Researcher: The target is a DNA alkylation repair protein from Bacteroidota: MPVTLIKHIKKTRQVMPSIIFVEKLMTDPEREVHQGMGWFLREAWKISPAEVEPFLLKYKDTAPRLILQYACEKMTAENKLRFRRAK

The starting minibinder is: SAEEVRIQYDAGMQIYNLIAAEPGASRIAILVLKKVVKYMPPKVQEMLNEVIKQKEAEYEAELNQ

Predicted complex (target, then binder):
Amino acid sequence: MPVTLIKHIKKTRQVMPSIIFVEKLMTDPEREVHQGMGWFLREAWKISPAEVEPFLLKYKDTAPRLILQYACEKMTAENKLRFRRAK
Amino acid sequence: SAEEVRIQYDAGMQIYNLIAAEPGASRIAILVLKKVVKYMPPKVQEMLNEVIKQKEAEYEAELNQ
């Protein structure tokens, strides 16, 4: 599934239909889902940071840390701070 | 809200067409589909459940080769 969605967003350059399709998985408890979600969101961010960053902000305090860690991996250190979980 | 349902319907149909056209299946792909389907509007659920059934059959057939 992550591979399928990544191929699709690279071909179409549209990230939001895929994000909407999997949005409810941002709070799923399974680690395999977290890894796939993080990978997909990292690739989506490369295509459209303007659409993906608000989505990450929406979930920064509720999503598993692994999703955010993977999704933000390629950001600058300064930009990553925006998506840290509040304590 | 009705707008949220429409947005989910449009996204669901786009991804359904993508998945239905793609040959083969993986265990993770089937797992994700089964988790997502319950959040989709009823018409999208119906279509996704048929694709899930097809992908399960394809996956099981590949395991028996």

Modeller: All structures and binding effects here are computed rather than measured, and may be mistaken.

Researcher: Binder Ile15 rests against target Leu5 and Phe21, and Leu18 against target Thr4 and His8. What do Ile15 to Asn and Leu18 to Asn do?

Modeller: They are predicted to weaken binding greatly, and no reliable pose emerges. Polar amides probably make poor substitutes on this hydrophobic face of the binder's first helix, though neither edit is isolated.

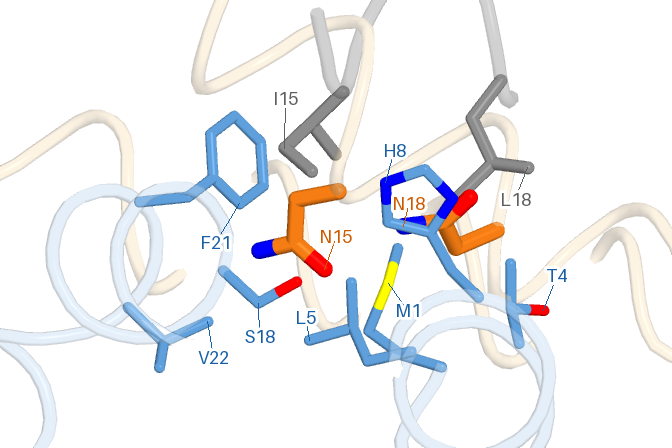
Ile15 to Asn and Leu18 to Asn, laid onto the earlier pose near target Leu5, His8 and Phe21, with old side chains gray, new ones orange and target residues blue. Dashes in these pictures mark polar contacts in a single prediction; only those that persist from model to model count as bonds in the text.

Researcher: What about Val36 to Met, in the second helix? The valine touches target Phe21 and Leu25.

Modeller: This variant ranks far worse and cannot be placed with confidence. Methionine is also hydrophobic, so its length or shape may be the problem.

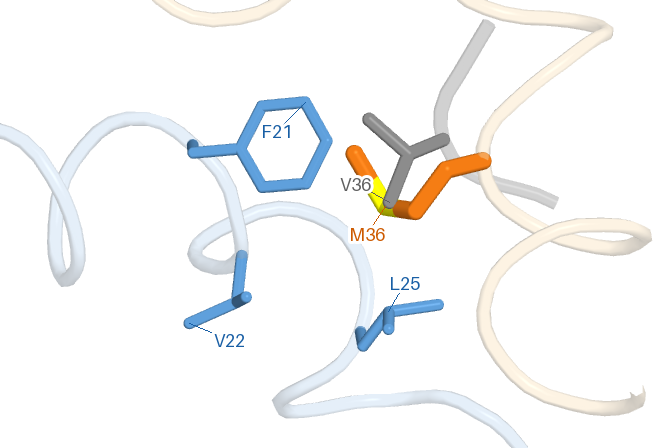
Val36 to Met beside target Phe21, Val22 and Leu25.

Researcher: Take Gly12 to Arg, Gln14 to Asn, Ile15 to Val and Ile19 to Leu. Gly12 grazes target Phe21, Gln14 meets target Pro17, and the isoleucines cover target Met1, Leu5 and Phe21.

Modeller: The variant is predicted to bind much more weakly, with no dependable pose. A bulky charge and reshaped hydrophobic side chains could each disturb packing around target Phe21.

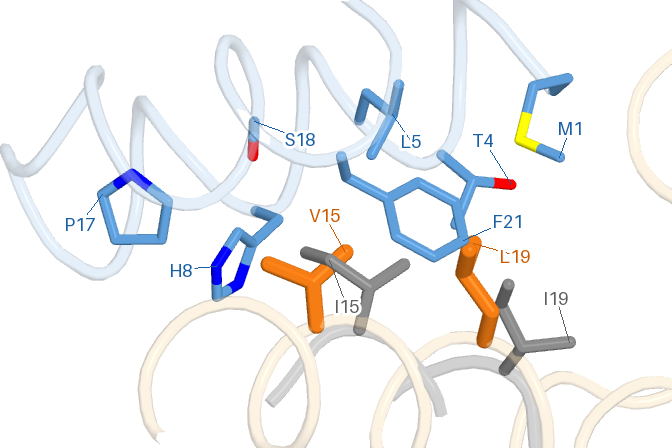
Ile15 to Val and Ile19 to Leu near target Met1, Leu5 and Phe21.

Researcher: And Ala11 to Asp, where alanine lies against target Pro17 and Ile20?

Modeller: That is predicted to destabilize the complex severely, leaving the binder's placement uncertain. Aspartate probably loses water against this nonpolar patch without finding a partner for its charge.

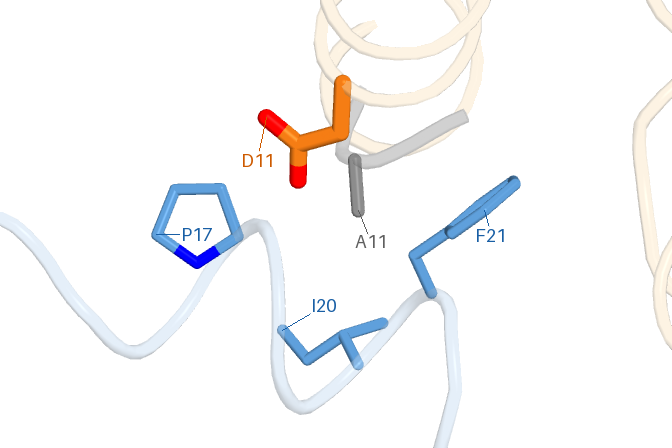
Ala11 to Asp beside target Pro17, Ile20 and Phe21.

Researcher: How do Leu18 to Ile and Val32 to Ile fare? Leu18 contacts target Thr4 and His8, and Val32 contacts target Met1.

Modeller: The pair is predicted to strengthen binding greatly, and this becomes the running best. Ile18 keeps target His8, Ile32 reaches target Pro2 as well as Met1, and binder Ile15 adds target Pro17 and Ser18. Fuller hydrophobic packing is a plausible reason, but neither edit can take sole credit.

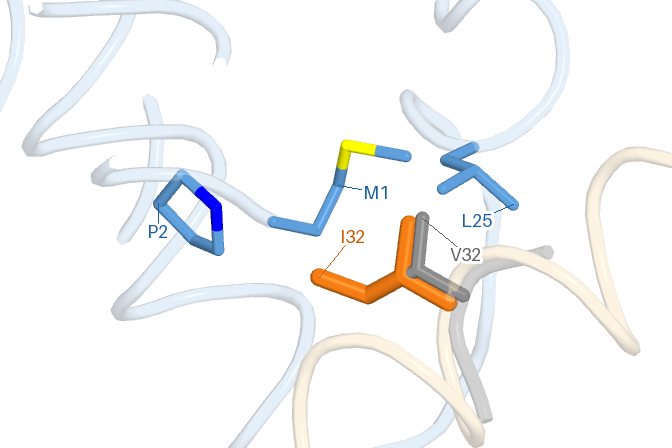
Val32 to Ile near target Met1, Pro2 and Leu25.

Researcher: From there, consider Gln14 to Ser, Arg27 to Phe, Ala29 to Lys and Leu48 to Pro. The old residues meet target Pro17, Glu32, Met1 and Phe21 respectively, Arg27 through a salt bridge.

Modeller: That ranks far worse. The binder shifts, Phe27 and Pro48 have no lasting contact, Lys29 brushes target Trp39, and Ser14 skims target Gln14, Ser18 and Phe40. Losing the salt bridge may hurt, and proline may distort the binder's third helix.

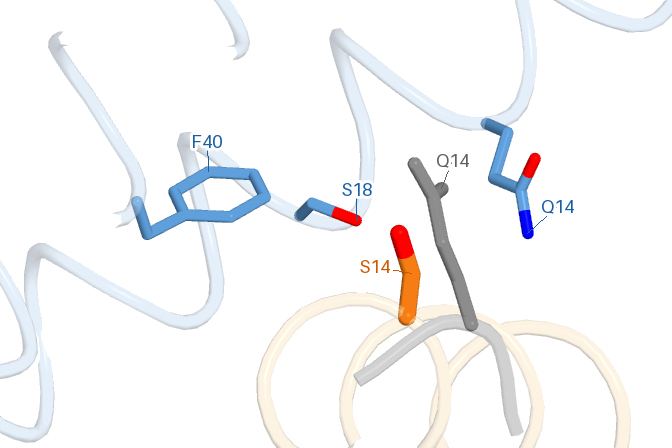
Gln14 to Ser near target Gln14, Ser18 and Phe40, with the old binder laid onto the new pose.

Researcher: What of Ile7 to Met with Ile15 to Val? Ile7 touches target Ile20, while Ile15 spans target Leu5, Pro17, Ser18 and Phe21.

Modeller: Together they are predicted to weaken binding sharply. Met7 retains target Ile20, but Val15 reaches only target Leu5 and Phe21, and binder Ile19 loses that phenylalanine. The shorter valine may leave a gap, though methionine could contribute too.

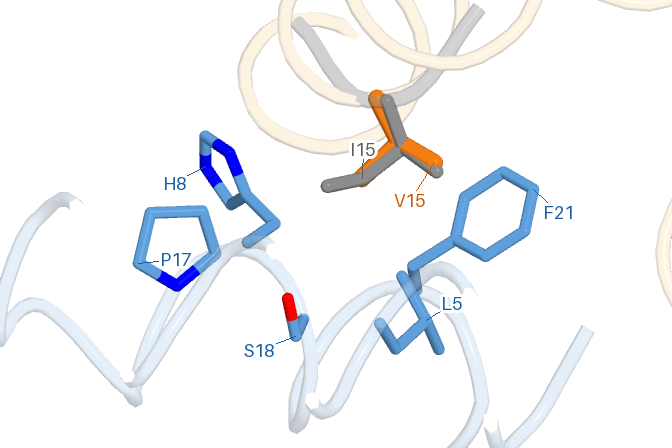
Ile15 to Val among target Leu5, Pro17, Ser18 and Phe21.

Researcher: Binder Lys35 lies along target Leu25 and Val33 and forms salt bridges with target Asp28 and Glu30. What happens with Lys35 to Met?

Modeller: The variant is predicted to bind far more weakly. The pose changes, and Met35 sits against target Phe21 and Lys24. Lysine seems to suit its site because its carbon chain covers hydrophobic residues while its charged tip meets acids; methionine can do only the first job.

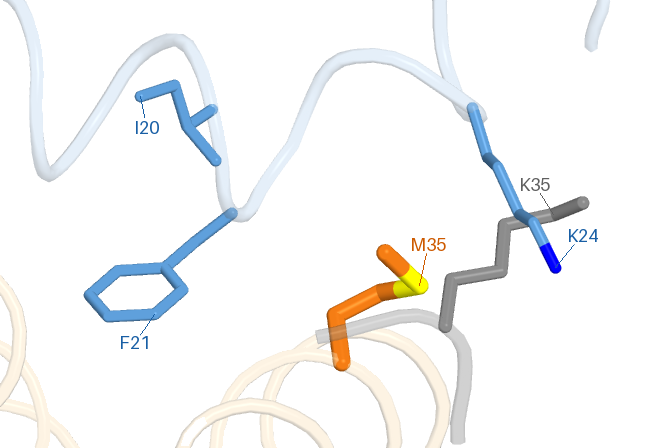
Lys35 to Met near target Ile20, Phe21 and Lys24, with the old binder laid onto the new pose.

Researcher: And Gly12 to Val, where glycine only grazes target Phe21?

Modeller: It ranks better and becomes the running best. Val12 still hardly meets that ring, so its own contacts don't explain the gain. The binder moves, however: its Gln8 and Ala11 settle on target Phe21, and Ala11 gains a backbone hydrogen bond to target Ser18. Binder Ile7 and Ala11 leave target Ile20, while binder Ile15, Ile18 and Ile19 now meet target Phe40. This arrangement may fit better overall.

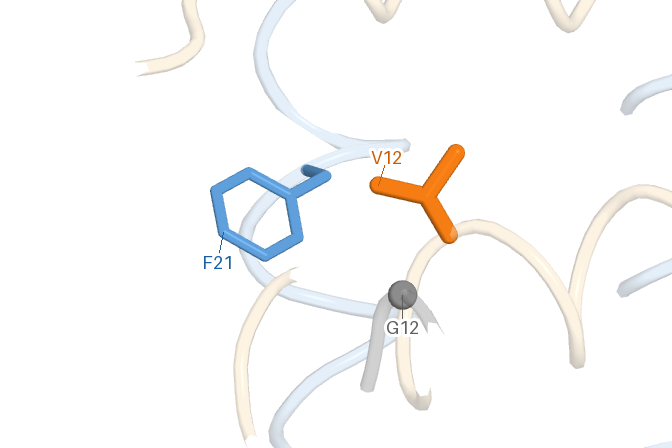
Gly12 to Val beside target Phe21, with the old binder laid onto the new pose.

Researcher: Consider Ile18 to Gly, Arg27 to Leu, Leu31 to Arg and Lys35 to Met. Ile18 touches target Phe40 and Glu43, and Leu31 target Glu32 and Val33. Arg27 pairs with target Glu32, and Lys35 with target Asp28 and Glu30.

Modeller: These are predicted to destabilize the complex greatly, and no trustworthy pose remains. Removing a hydrophobic side chain along with both salt-bridging residues probably undermines both helices' hold.

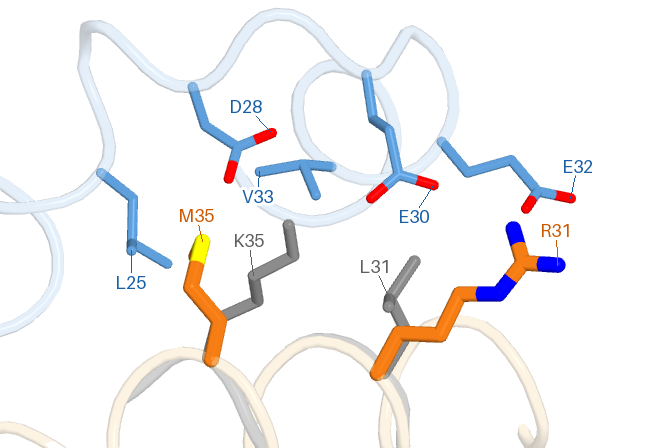
Lys35 to Met and Leu31 to Arg, laid onto the earlier pose near target Asp28, Glu30 and Glu32.

Researcher: What about Gln14 to Tyr, Ile18 to Trp, Ala25 to Lys and Met40 to Ile? Binder Gln14 hydrogen-bonds to target Ser18 and the backbone of target Gln14. Ile18 meets target Phe40 and Glu43, Ala25 target Trp39, and Met40 target Phe21.

Modeller: The combination ranks worse. Tyr14 trades those hydrogen bonds for one to target Lys11's backbone, Trp18 adds target Ile47, and Lys25 and Ile40 keep their partners. The large rings may displace their neighbours, since binder Ile15 loses target Val22 and Ile19 loses target Phe40.

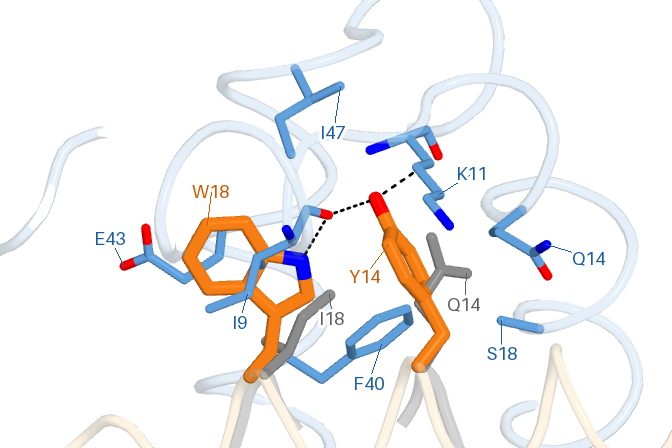
Gln14 to Tyr and Ile18 to Trp near target Lys11, Phe40 and Ile47, with the old binder laid onto the new pose.

Researcher: Take Ala11 to Ser, Ile18 to Leu, Leu31 to Ala and Tyr39 to Phe. Ala11 contacts target Pro17, Ser18 and Phe21; Ile18, target Phe40 and Glu43; Leu31, target Glu32 and Val33; and Tyr39, target Lys24.

Modeller: Predicted binding is about unchanged, so the running best stays. Ser11 keeps alanine's contacts, Leu18 adds target Ala44 and Ile47, and Phe39 adds target Leu25. Ala31 scarcely reaches the target, and binder Ile32 and Val36 lose target Leu25, so gains and losses may cancel.

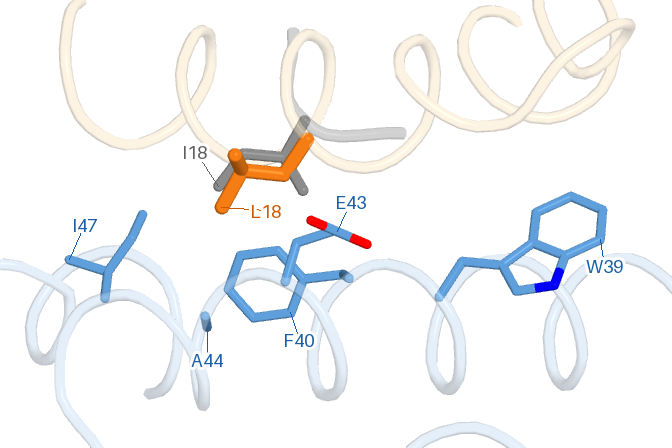
Ile18 to Leu near target Phe40, Glu43, Ala44 and Ile47.

Researcher: And Ile28 to Val with Leu31 to Arg? Ile28 lies against target Glu32, Gln35 and Trp39, and Leu31 against target Glu32 and Val33.

Modeller: That ranks about the same and is not kept. Arg31 exchanges its packing for a salt bridge to target Glu30, while Val28 loses target Gln35. The new charge pair may merely offset the lost packing.

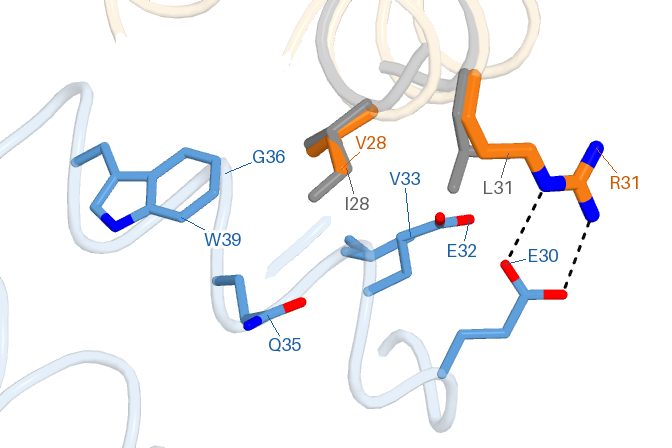
Ile28 to Val and Leu31 to Arg near target Glu30, Glu32, Gln35 and Trp39.

Researcher: What follows from Ile15 to Leu, Ala25 to Ser, Leu31 to Val and Lys35 to His? Ile15 touches target Ser18, Val22 and Phe40; Ala25, target Trp39; and Leu31, target Glu32 and Val33. Lys35 bridges target Asp28 and Glu30.

Modeller: This variant is predicted to bind more weakly. Leu15 keeps only target Phe40, Ser25 stays on target Trp39, and Val31 makes glancing contacts. His35 hydrogen-bonds to both acids, but mostly neutral histidine probably replaces lysine's charge poorly. Thinner packing may also matter.

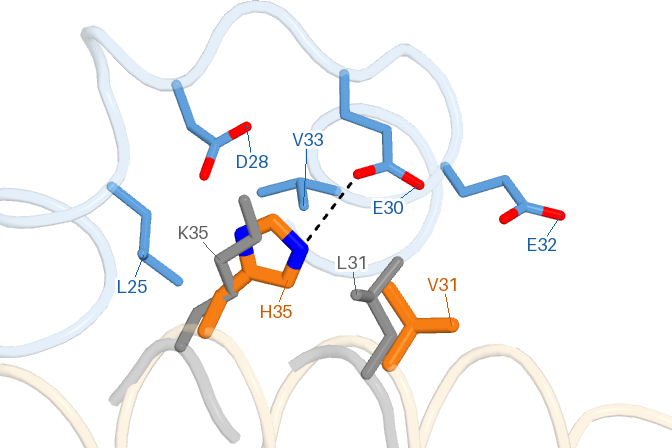
Lys35 to His and Leu31 to Val near target Asp28, Glu30 and Val33.

Researcher: Consider Gln14 to Lys, Ile19 to Leu, Leu31 to Tyr and Tyr39 to Phe. Binder Gln14 meets target Gln14, Val15 and Ser18; Ile19, target Gly36 and Phe40; Leu31, target Glu32 and Val33; and Tyr39, target Lys24.

Modeller: The set is predicted to destabilize the complex. Leu19 adds target Trp39, Tyr31 hydrogen-bonds to target Glu30, and Phe39 adds target Leu25. Yet Lys14 keeps only the bond to target Gln14's backbone, and losing target Val15 and Ser18 may help outweigh those additions.

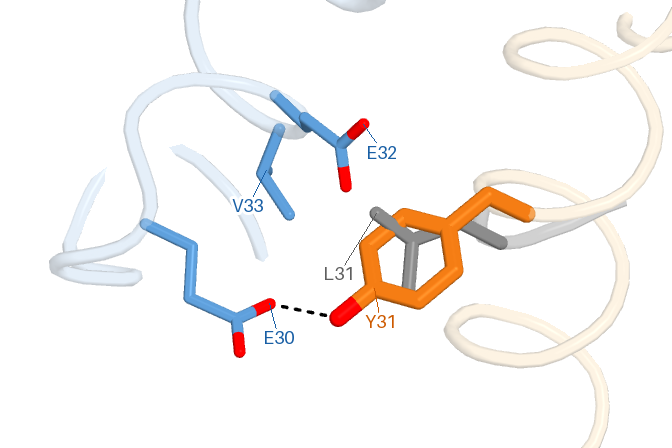
Leu31 to Tyr beside target Glu30, Glu32 and Val33.

Researcher: What does Ile18 to Leu do alone, starting from isoleucine's contacts with target Phe40 and Glu43?

Modeller: It ranks about level with the running best, which stays. Leucine also reaches target Ala44 and Ile47, but either side chain appears to cover this patch adequately.

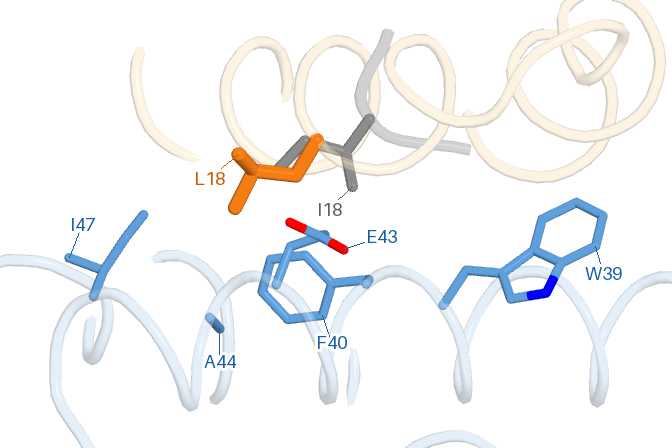
Ile18 to Leu beside target Phe40, Glu43, Ala44 and Ile47.

Researcher: And Arg27 to Asn with Leu31 to Phe? Arg27 forms a salt bridge with target Glu32, and Leu31 touches target Glu32 and Val33.

Modeller: These edits are predicted to weaken binding. Phe31 adds packing against target Glu30, but Asn27 makes no stable contact and binder Lys35 loses its bridge to that glutamate. Reduced charge pairing is the likely cost.

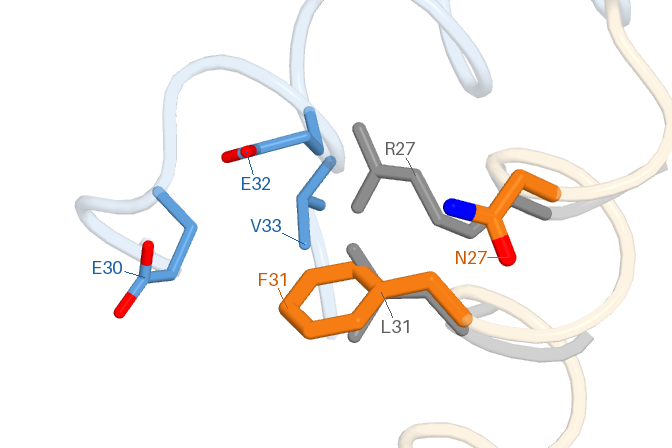
Leu31 to Phe and Arg27 to Asn near target Glu30, Glu32 and Val33.

Researcher: How about Ile19 to Met, where isoleucine covers target Gly36 and Phe40?

Modeller: It ranks worse. Methionine keeps both partners, while binder Ile18 gains target Ile47 and Lys35 loses packing against target Asp28. The contacts offer no clear explanation, though a flexible methionine may cost more to hold still.

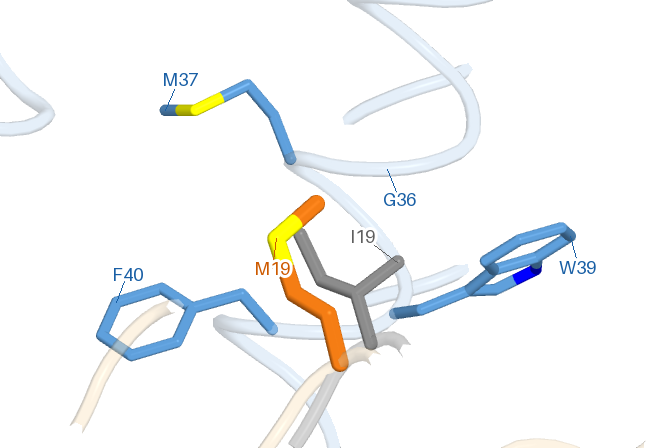
Ile19 to Met near target Gly36, Trp39 and Phe40.

Researcher: Take Val12 to Gly, Ile18 to Leu, Glu22 to Gln and Asn49 to Asp. Val12 brushes target Phe21, and Ile18 meets target Phe40 and Glu43. Glu22 rests on target Trp39 and forms a salt bridge with target Arg42, while Asn49 has no lasting contact.

Modeller: This variant is predicted to bind more tightly and becomes the running best. Leu18 adds target Ala44 and Ile47, Gln22 keeps target Trp39 and hydrogen-bonds to target Arg42, and Gly12 and Asp49 have no consistent partner. Binder Ile7, Ala11 and Val36 gain packing on target Pro17, Ser18 and Val22 respectively, while binder Leu31 loses its contacts. Since Ile18 to Leu alone changes little, the gain probably involves the other edits or their combination.

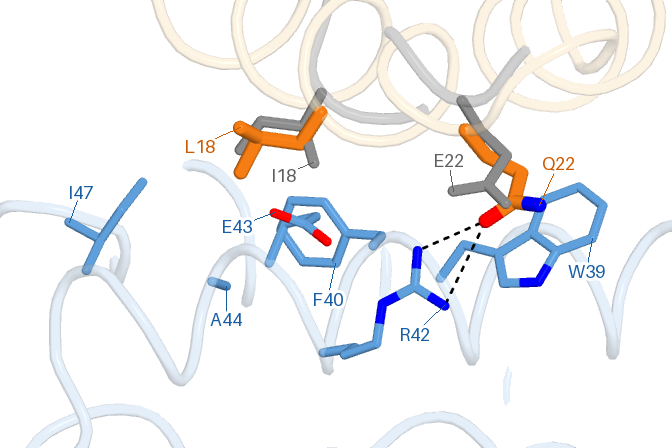
Ile18 to Leu and Glu22 to Gln near target Trp39, Phe40, Arg42 and Ile47.

Researcher: Which design is best overall?

Modeller: That one, which ranks far better than the start and has a confidently predicted interface. Positions 12 and 18 are back to their original residues, leaving Glu22 to Gln, Val32 to Ile and Asn49 to Asp as the net edits.

Its sequence is: SAEEVRIQYDAGMQIYNLIAAQPGASRIAILILKKVVKYMPPKVQEMLDEVIKQKEAEYEAELNQ

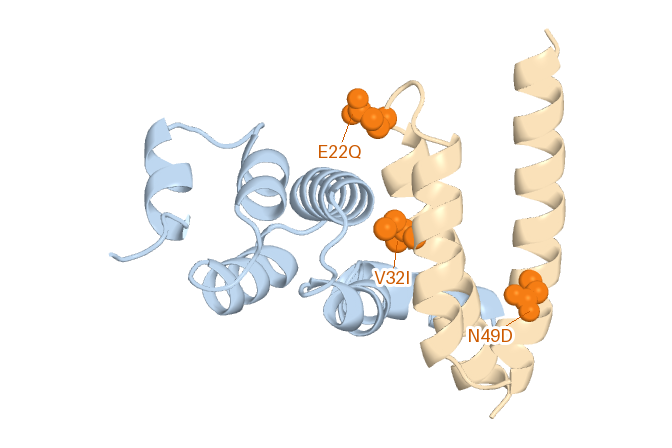
The whole final complex, with the target pale blue, the binder pale orange and side chains that differ from the start as orange spheres.

Researcher: What does this target want from a binder?

Modeller: The predictions favor a closely fitted hydrophobic face across two helices. On the first, small Ala11 sits against target Pro17 and Phe21, while Ile15, Ile19 and either Leu or Ile at 18 gather around target Phe40. On the second, Ile28 meets target Trp39, and Ile32 and Val36 cover target Leu25.

Around that face, they favor binder Gln14 hydrogen-bonding to target Ser18, and positive side chains facing the acids: Arg27 for target Glu32 and Lys35 for target Asp28. A polar residue at binder position 22 can reach target Arg42, and position 31 appears more tolerant.

They argue against Asp at binder position 11 and Met at 19, 35 or 36. With less certainty, because those edits come in groups, they also disfavor replacing Ile15, Gln14 or Arg27. Extra contacts alone do not reliably improve predicted binding.